Side-chain replacements in a nanobody against a Lichtheimia SNRNP25 ubiquitin-like domain-containing protein

Target sequence: MIEELETLIAIEQGRAYRIKVDRNKLEPMYIVVKQASSIRDIKRLIQIQFGRIHPQQRVSWKYIWRTFCLSFKGKRLLDDEAVVSQLGIAQDSVLTFTKLAFEKGNHRPAWRRRQHS

Starting nanobody, numbered sequentially along the chain: QVQLVESGGGLVQPGGSLRLSCAASRSLSSFLDVGWYRQAPGKERESVASHSFVESTDYADSVKGRFTISRDNAKNTVYLQMNSLKPEDTAVYYCTTVDSYTGRRSWGQGTQVTVSS

Backbone model:
């Protein structure tokens, strides 16, 4: 378990954070991020962790990230290049999903998905 | 390709209840989102209730506390329990799903709900 021990050491040393990704009434996910990780990195880690937990379930992450964004303390995280430490995300922080809406409603997706080929 | 068949609509007095059913031709686990939309005459189709992989349930403000979405995975069926019905709930109610792999939304044919005083 060398990687698990290295992860625990990094967390103890403050070089990495274990954060909770809350899905309301669904089982939450936990991921480990670095201080310099971006929101883009977090989204990638969520996709990897989801695949580990649900290996039989194929998922359109394009649909998910078109329909939802991550939020931290009620603030939507819309800039994929924003950095974890600059946002104040740290150990035991909780991220949630917030449904994206057009500025006048939440019943339409931001983009239509094309189903060609 | 999914087929969605709604049932349970009808005429009801204000304050009454109805339970809508939507039988899907595939396992409910194959969808990122299952839910109900409605469309009243002369109005845009609007989301009523949804059950998604990132949120357990979501309801329109106008129906919150009165409507409940649920599902029976063994029967591939989604339900909408509608209590304390009001004349403004009169609409055609559509079952809808989002395929987990393609992200494509599919619609049922709709079932009429009429609340008449």
């Amino acid at each position: 378990m060398i990687e698990e021990l290295e992860t625990l050491i990094a967390i103890e040393q403050g070089r990495a954070y274990r954060i909770k990704v809350d899905r309301n009434k669904l089982e939450p996910m936990y991921i480990v991020v670095k201080q310099a990780s971006s929101i883009r990195d977090i989204k990638r880690l969520i996709q990897i962790q989801f695949g580990r937990i649900h290996p039989q379930q194929r998922v359109s992450w394009k649909y998910i990230w078109r329909t939802f964004c991550l939020s931290f303390k009620g603030k939507r995280l819309l800039d994929d290049e924003a950095v974890v430490s600059q946002l104040g995300i740290a150990q035991d922080s909780v991220l949630t999903f917030t449904k994206l809406a057009f500025e006048k409603g939440n019943h339409r997706p931001a983009w239509r998905r094309r189903q060609h080929s | 390709q999914v087929q969605l068949v709604e049932s349970g609509g009808g005429l009801v007095q204000p304050g009454g209840s109805l339970r809508l059913s939507c039988a899907a031709s595939r396992s409910l686990s194959s969808f990122l989102d299952v839910g109900w939309y409605r469309q009243a005459p002369g109005k845009e189709r609007e989301s009523v209730a949804s059950h998604s992989f990132v949120e357990s349930t979501d309801y329109a403000d106008s129906v919150k506390g009165r409507f409940t979405i649920s599902r029976d995975n063994a029967k591939n069926t989604v339900y909408l329990q509608m209590n304390s019905l009001k004349p403004e709930d009169t609409a055609v109610y559509y079952c809808t799903t989002v395929d987990s792999y393609t992200g494509r939304r599919s619609w049922g044919q709709g079932t009429q709900v009429t609340v008449s005083s």

All structures and all effects on binding described here are computed predictions, not measurements.

(1) As a result of V98W, predicted affinity decreases. In the starting design, this CDR3 valine rests against the target's helical residue Y63. With tryptophan, no reliable binding arrangement emerges, which suggests that the space beside Y63 suits a compact hydrophobic group better than a large indole. The starting design remains the incumbent, the best design so far.

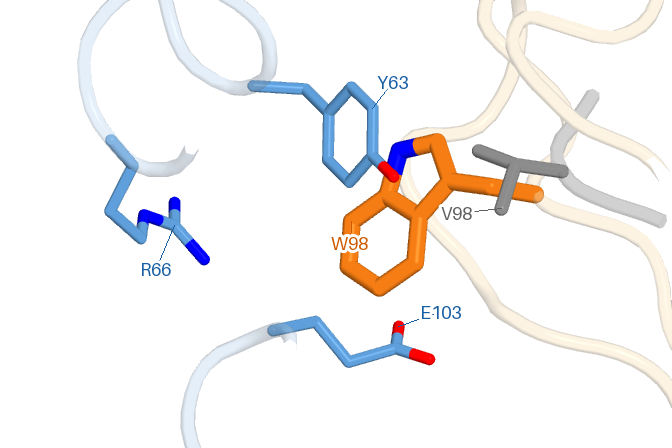
V98W near target Y63, R66 and E103, with the old side chain in gray, the new one in orange and the target's residues in blue. In every panel, a dashed line is a polar contact in that particular model; the discussion ignores those that don't recur across predictions.

(2) With S29R, the binder is predicted to bind the target much as before. Serine and arginine at this CDR1 position both only graze target Q57. The longer, charged side chain apparently finds no partner, and the replacement is not kept.

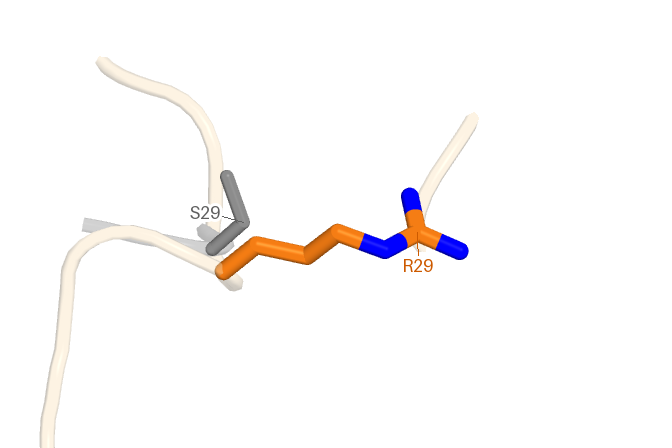
S29R, with no target residue close enough to be drawn.

(3) Should the binder carry G103P, its affinity for the target is expected to fall. The CDR3 glycine lies lightly against target S60 and Y63, whereas the proline variant cannot be placed on the target with confidence. Proline restricts the backbone and may deny the loop a shape that glycine allows. G103 stays.

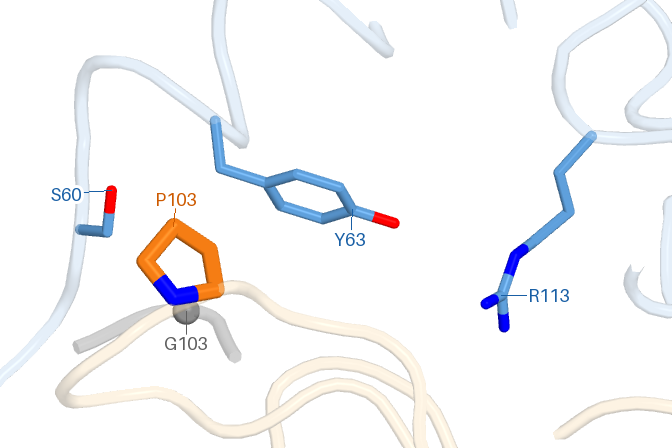
G103P near target S60, Y63 and R113.

(4) Consider S52W, which tends to worsen modelled binding. S52, in CDR2, has only marginal contact with target L26 and F68. Those hydrophobic neighbors might seem to invite an aromatic ring, but the variant yields no dependable complex, probably because tryptophan needs more room than the site offers. The incumbent is unchanged.

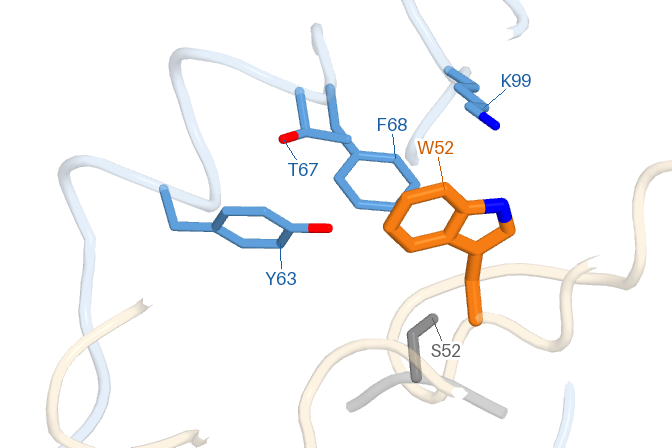
S52W near target Y63, T67, F68 and K99.

(5) As a result of E55V and Y101R together, predicted affinity increases greatly. In CDR2, E55 only skirts target N24, L26, F68 and K99, while V55 packs against the target's strand residues F68 and F97. In CDR3, R101 still leans on target R58 but lacks the hydrogen bond that tyrosine makes to it.

The binder also shifts on the target. Its F53 trades contact with target I64 for Q57 and V59, and its V54 leaves target F97 and gains a backbone hydrogen bond to target R23. Putting a hydrophobic group in place of a carboxylate beside aromatic rings is a plausible source of the gain, but neither replacement is tested alone. Both pass into the new incumbent.

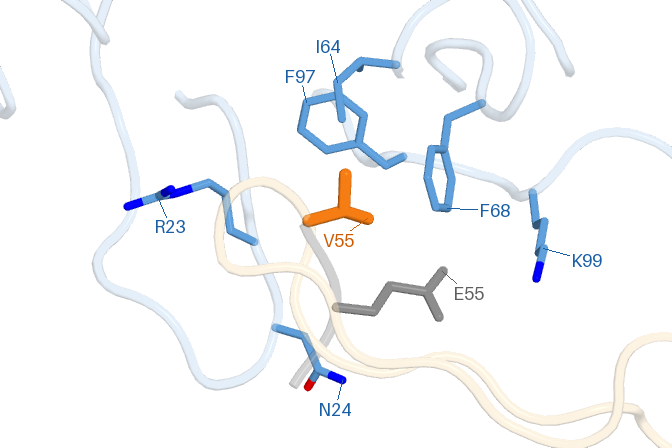
E55V among target R23, N24, I64, F68, F97 and K99.

(6) With D33M, the binder may well bind the target more avidly, according to the prediction. The CDR1 aspartate both touches and hydrogen-bonds to target Y63. Methionine gives up the hydrogen bond, keeps the packing and reaches target F68 as well. A flexible nonpolar chain seems to suit this aromatic surface better than a charge does. This variant becomes the incumbent.

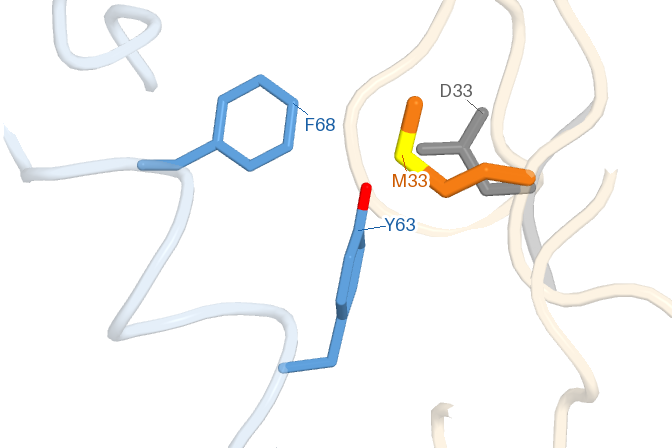
D33M beside target Y63 and F68.

(7) Should the binder carry V54I, its affinity for the target is expected to fall sharply. In the incumbent, this CDR2 valine nestles among target F50, V59, W61 and I64, and its backbone hydrogen-bonds to target R23. Isoleucine is only a methylene larger, yet it leaves the binding geometry uncertain, which hints at a closely fitted pocket. V54 is retained.

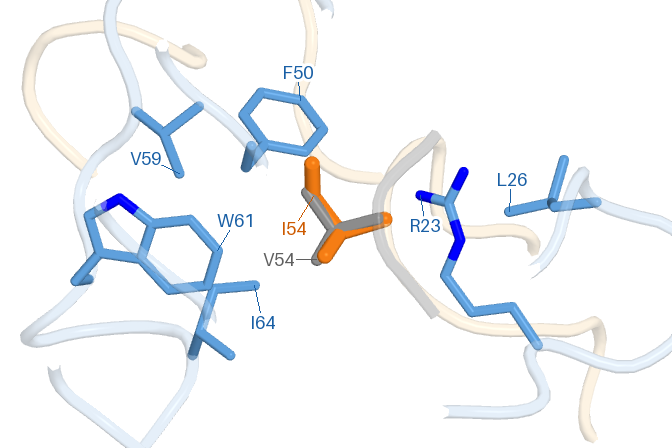
V54I among target R23, L26, F50, V59, W61 and I64.

(8) Consider S100G with R105I, a pair that tends to worsen modelled binding severely. Both positions are in CDR3. S100 hydrogen-bonds to the backbone of target R58 and pairs backbone to backbone with target S60, while R105 hydrogen-bonds to target Y63. The replacements remove both polar side chains, and no trustworthy complex results. The loss cannot be assigned to either one, and both are dropped.

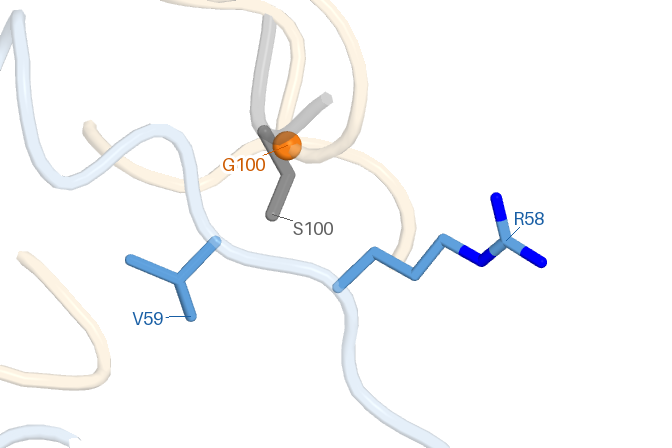
S100G near target R58 and V59.

(9) As a result of S56G, predicted affinity increases. The CDR2 serine packs against target L26, whereas glycine only brushes the target loop at R23, N24 and L26. No new interaction accounts for the gain. Glycine may relieve crowding or allow a more favorable turn just after the binder's hydrophobic residues F53, V54 and V55. G56 joins the incumbent.

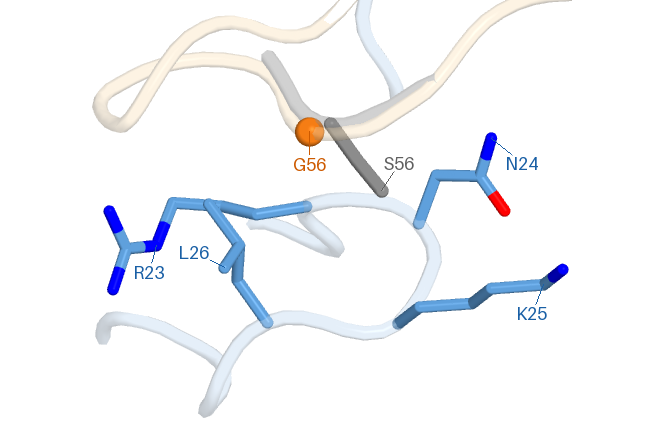
S56G beside target R23, N24, K25 and L26.

(10) With S50Y and G103Q, the binder is predicted to bind the target less avidly. In CDR2, Y50 packs against target F68 and K99, where serine only grazes K99. In CDR3, Q103 turns glycine's light contact with target S60 and Y63 into packing. Binder Y37, E44 and T57 also gain contacts, with target E103, K104 and N24 respectively.

However, binder L32 loses its hold on target V59 and S60, and binder S100 loses its backbone pairing with S60. The added bulk may win outlying contacts at the expense of central ones, though the roles of the two replacements cannot be separated. Neither is kept.

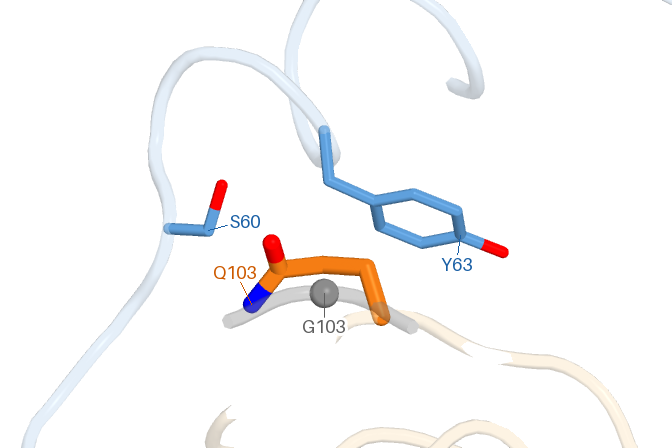
G103Q beside target S60 and Y63.

(11) Should the binder carry S52T, its affinity for the target is expected to fall. Serine here now barely reaches target L26 and I64. Threonine packs against target F68, but the neighboring binder residue F53 loses target V59 and picks up target H54. As with tryptophan, the result suggests that position 52 has little room to spare, so serine stays.

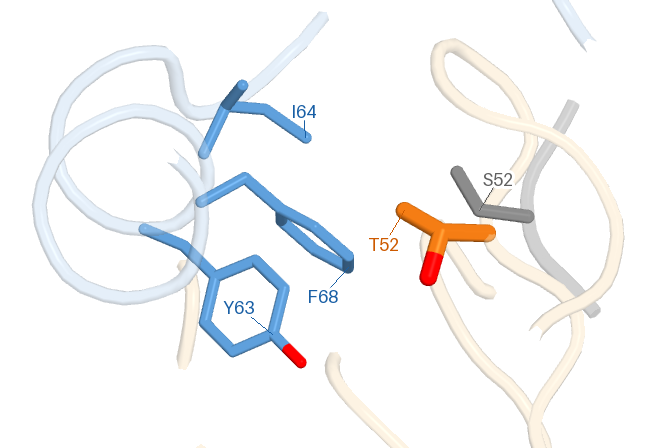
S52T near target Y63, I64 and F68.

(12) Consider G56T, which tends to worsen modelled binding greatly. Threonine keeps glycine's faint contacts with target R23, N24 and L26 and adds an equally faint one with F68. Meanwhile, binder L32 parts from target S60 and binder F53 from target V59. A branched side chain in this turn probably disturbs the seating of nearby residues, consistent with glycine's advantage over serine. The incumbent stands.

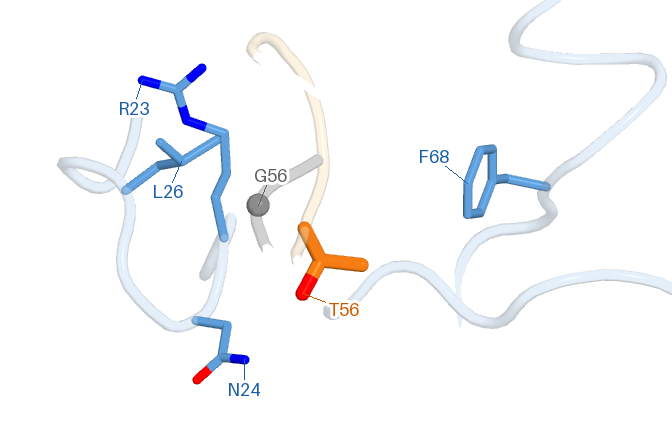
G56T near target R23, N24, L26 and F68.

(13) As a result of V54I, made this time with G56 present, predicted affinity decreases. Isoleucine reproduces valine's packing against target F50, V59, W61 and I64 and its backbone hydrogen bond to target R23. The only contact lost is between binder L32 and target S60. The contacts explain little, but the larger residue gains no new partner and may hold the binder slightly out of position. Valine is again retained.

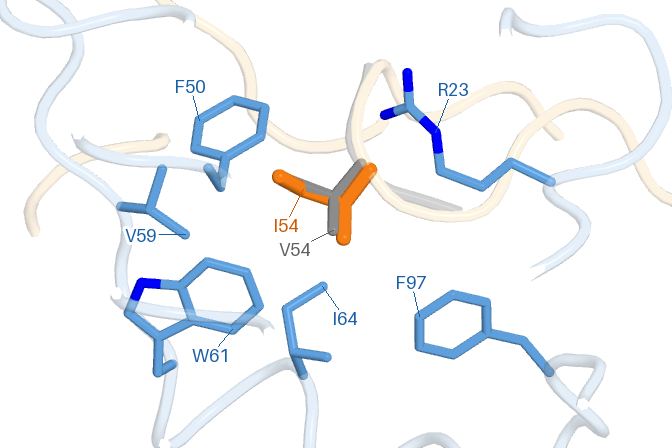
V54I among target R23, F50, V59, W61, I64 and F97.

(14) With V55R, the binder is predicted to bind the target far less avidly. Valine packs against target I64, F68 and F97. Arginine keeps the aromatic contacts and adds hydrogen bonds to target N24 and the F97 backbone, but it loses I64. Binder V54 picks up target F68 and F97, while the binder's L32, F53 and framework residue S47 lose their links to target S60, V59 and K99 respectively.

The new hydrogen bonds apparently do not pay for lodging a long, charged group in a hydrophobic site, a reading that also fits the original glutamate. V55 stays.

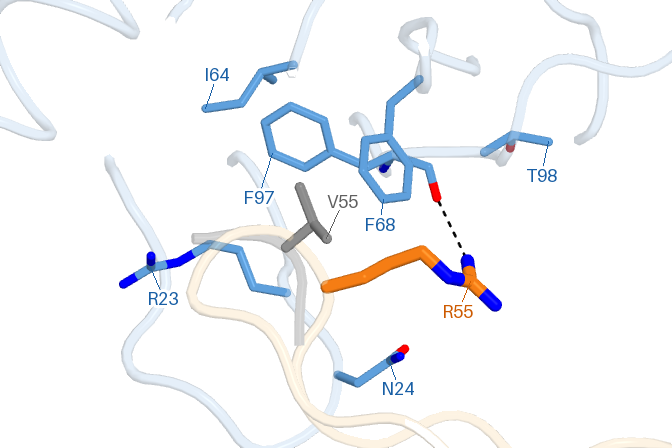
V55R among target R23, N24, I64, F68, F97 and T98.

(15) Should the binder carry G56A and S100G, its affinity for the target is expected to fall steeply. A56 makes firmer contact than glycine, packing against target N24 and L26 and pairing with the R23 backbone. G100 bonds through its backbone to target V59 and S60 but lacks serine's hydrogen bond to target R58. Binder D58 gains a salt bridge with target K99.

At the same time, binder F53 comes away from target F50 and V59, and binder V54 loses its bond to R23. Either replacement could underlie this loosening of the hydrophobic center, and neither is carried forward.

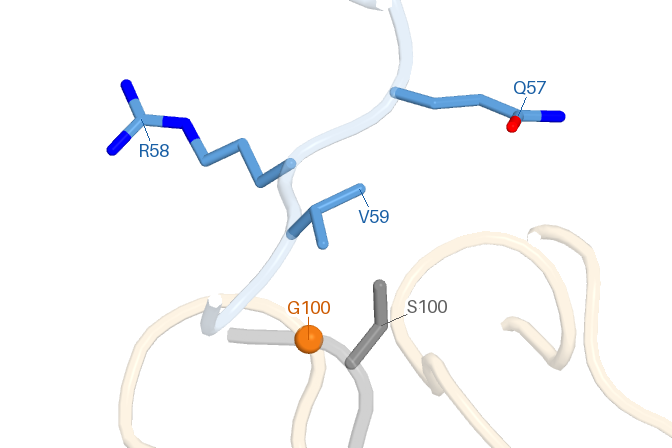
S100G near target Q57, R58 and V59.

(16) Consider S100L, which tends to worsen modelled binding greatly. Leucine preserves the backbone pairing with target S60 and packs against target V59, but the hydrogen bond to the backbone of target R58 disappears. This single replacement suggests that serine's small hydroxyl-bearing side chain is worth more here than added hydrophobic contact, in keeping with both variants containing S100G. S100 is retained.

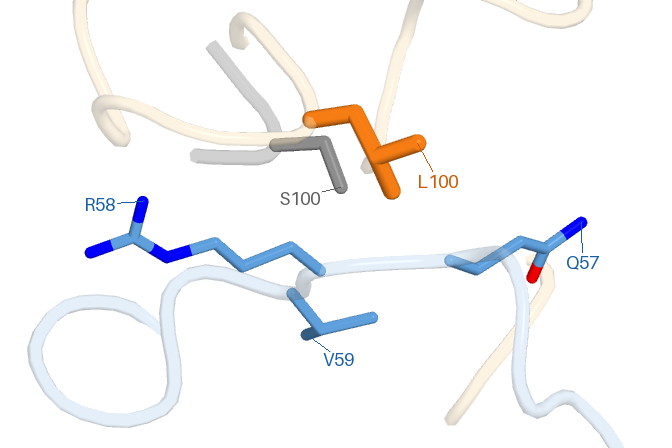
S100L near target Q57, R58 and V59.

(17) As a result of T57D, predicted affinity holds about level. The CDR2 threonine makes a backbone hydrogen bond to target N24, which aspartate only grazes. Elsewhere, binder D58 comes to rest on target K99, and binder R101 no longer has its positive charge close to that of target R58. These changes may offset one another, and the incumbent keeps T57.

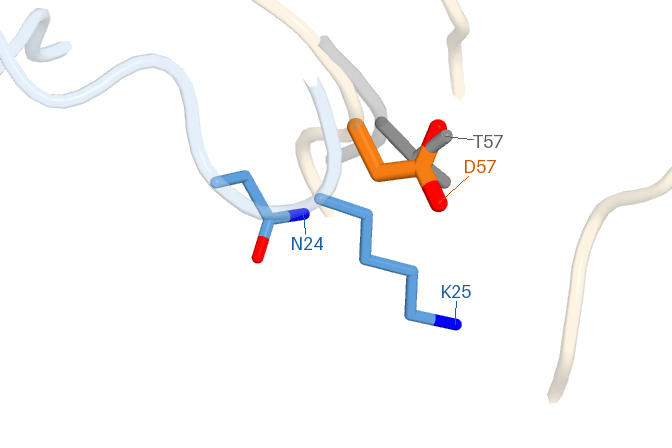
T57D near target N24 and K25.

(18) With Y59K, the binder is predicted to bind the target about as before. Y59, at the end of CDR2, has no consistent contact with the target. Lysine places a like charge near target K25, while binder H51 gains packing against target L26 and binder T57 pairs with the target's N24 backbone. Any repulsion at this edge appears small or compensated. The replacement is not adopted.

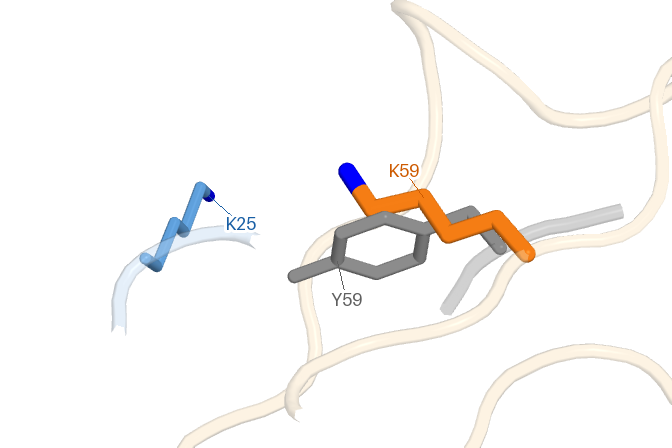
Y59K near target K25.

(19) Should the binder carry T102N, its affinity for the target is expected to hold roughly steady. Threonine and asparagine at this CDR3 position both make only glancing contact with target S60, so exchanging one small polar group for another seems to matter little. T102 stays.

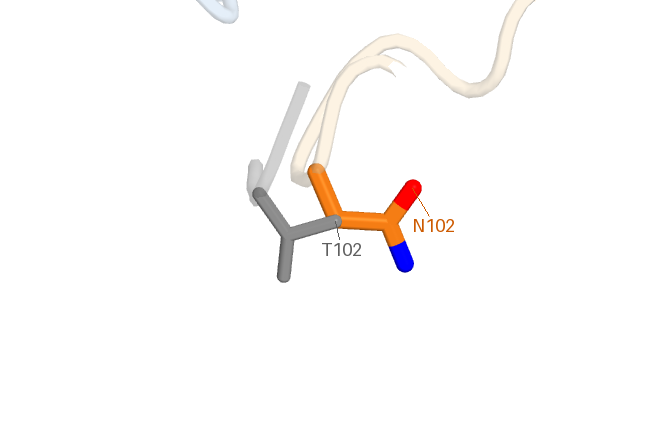
T102N, with no target residue close enough to be drawn.

The best design overall is variant 9, which carries D33M, E55V, S56G and Y101R. It is predicted to bind far better than the starting nanobody, and its interface is modelled with confidence.

Final sequence: QVQLVESGGGLVQPGGSLRLSCAASRSLSSFLMVGWYRQAPGKERESVASHSFVVGTDYADSVKGRFTISRDNAKNTVYLQMNSLKPEDTAVYYCTTVDSRTGRRSWGQGTQVTVSS

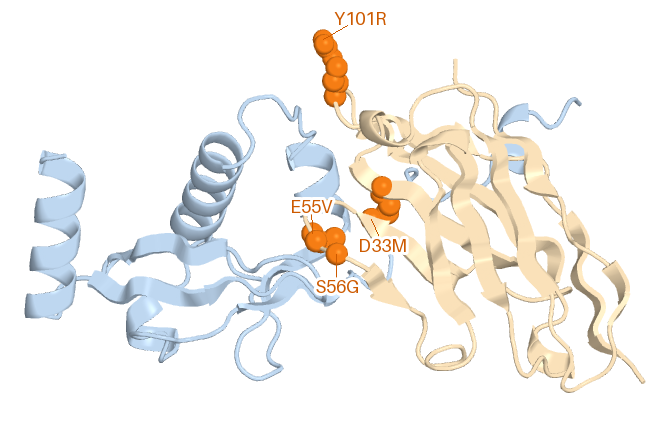
The whole final complex, with the target in pale blue, the binder in pale orange and the side chains that differ from the start as orange spheres.

Against this target, the predictions favor a closely fitted hydrophobic CDR2 tip. Binder F53 lies against target F50, Q57 and V59, binder V54 sits among target F50, V59, W61 and I64, and binder V55 covers target I64, F68 and F97. The backbone at binder positions 53 and 54 bonds to target R23. Valine is preferred to isoleucine at 54 and to arginine at 55, and the tip is best flanked by a small serine at 52 and glycine at 56.

Around target Y63, the predictions favor nonpolar side chains of moderate size: the binder's L32 and V98, and methionine in place of aspartate at 33. Polar contacts complete the interface. The binder needs serine at 100 for the target's R58–S60 backbone, and its R105 and S47 bond to target Y63 and K99, although their individual worth is untested. Binder R101 rests on target R58 despite the like charge, and its separate contribution is also unknown.

The changes to avoid, on these predictions, are extra bulk at binder positions 52, 54, 56 and 98, a charge at 55, loss of the serine at 100, and proline at 103. The replacements tried at 29, 57, 59 and 102 make little difference. New contacts bring no predicted benefit in the variants where L32 or F53 loses its grip on target V59 or S60.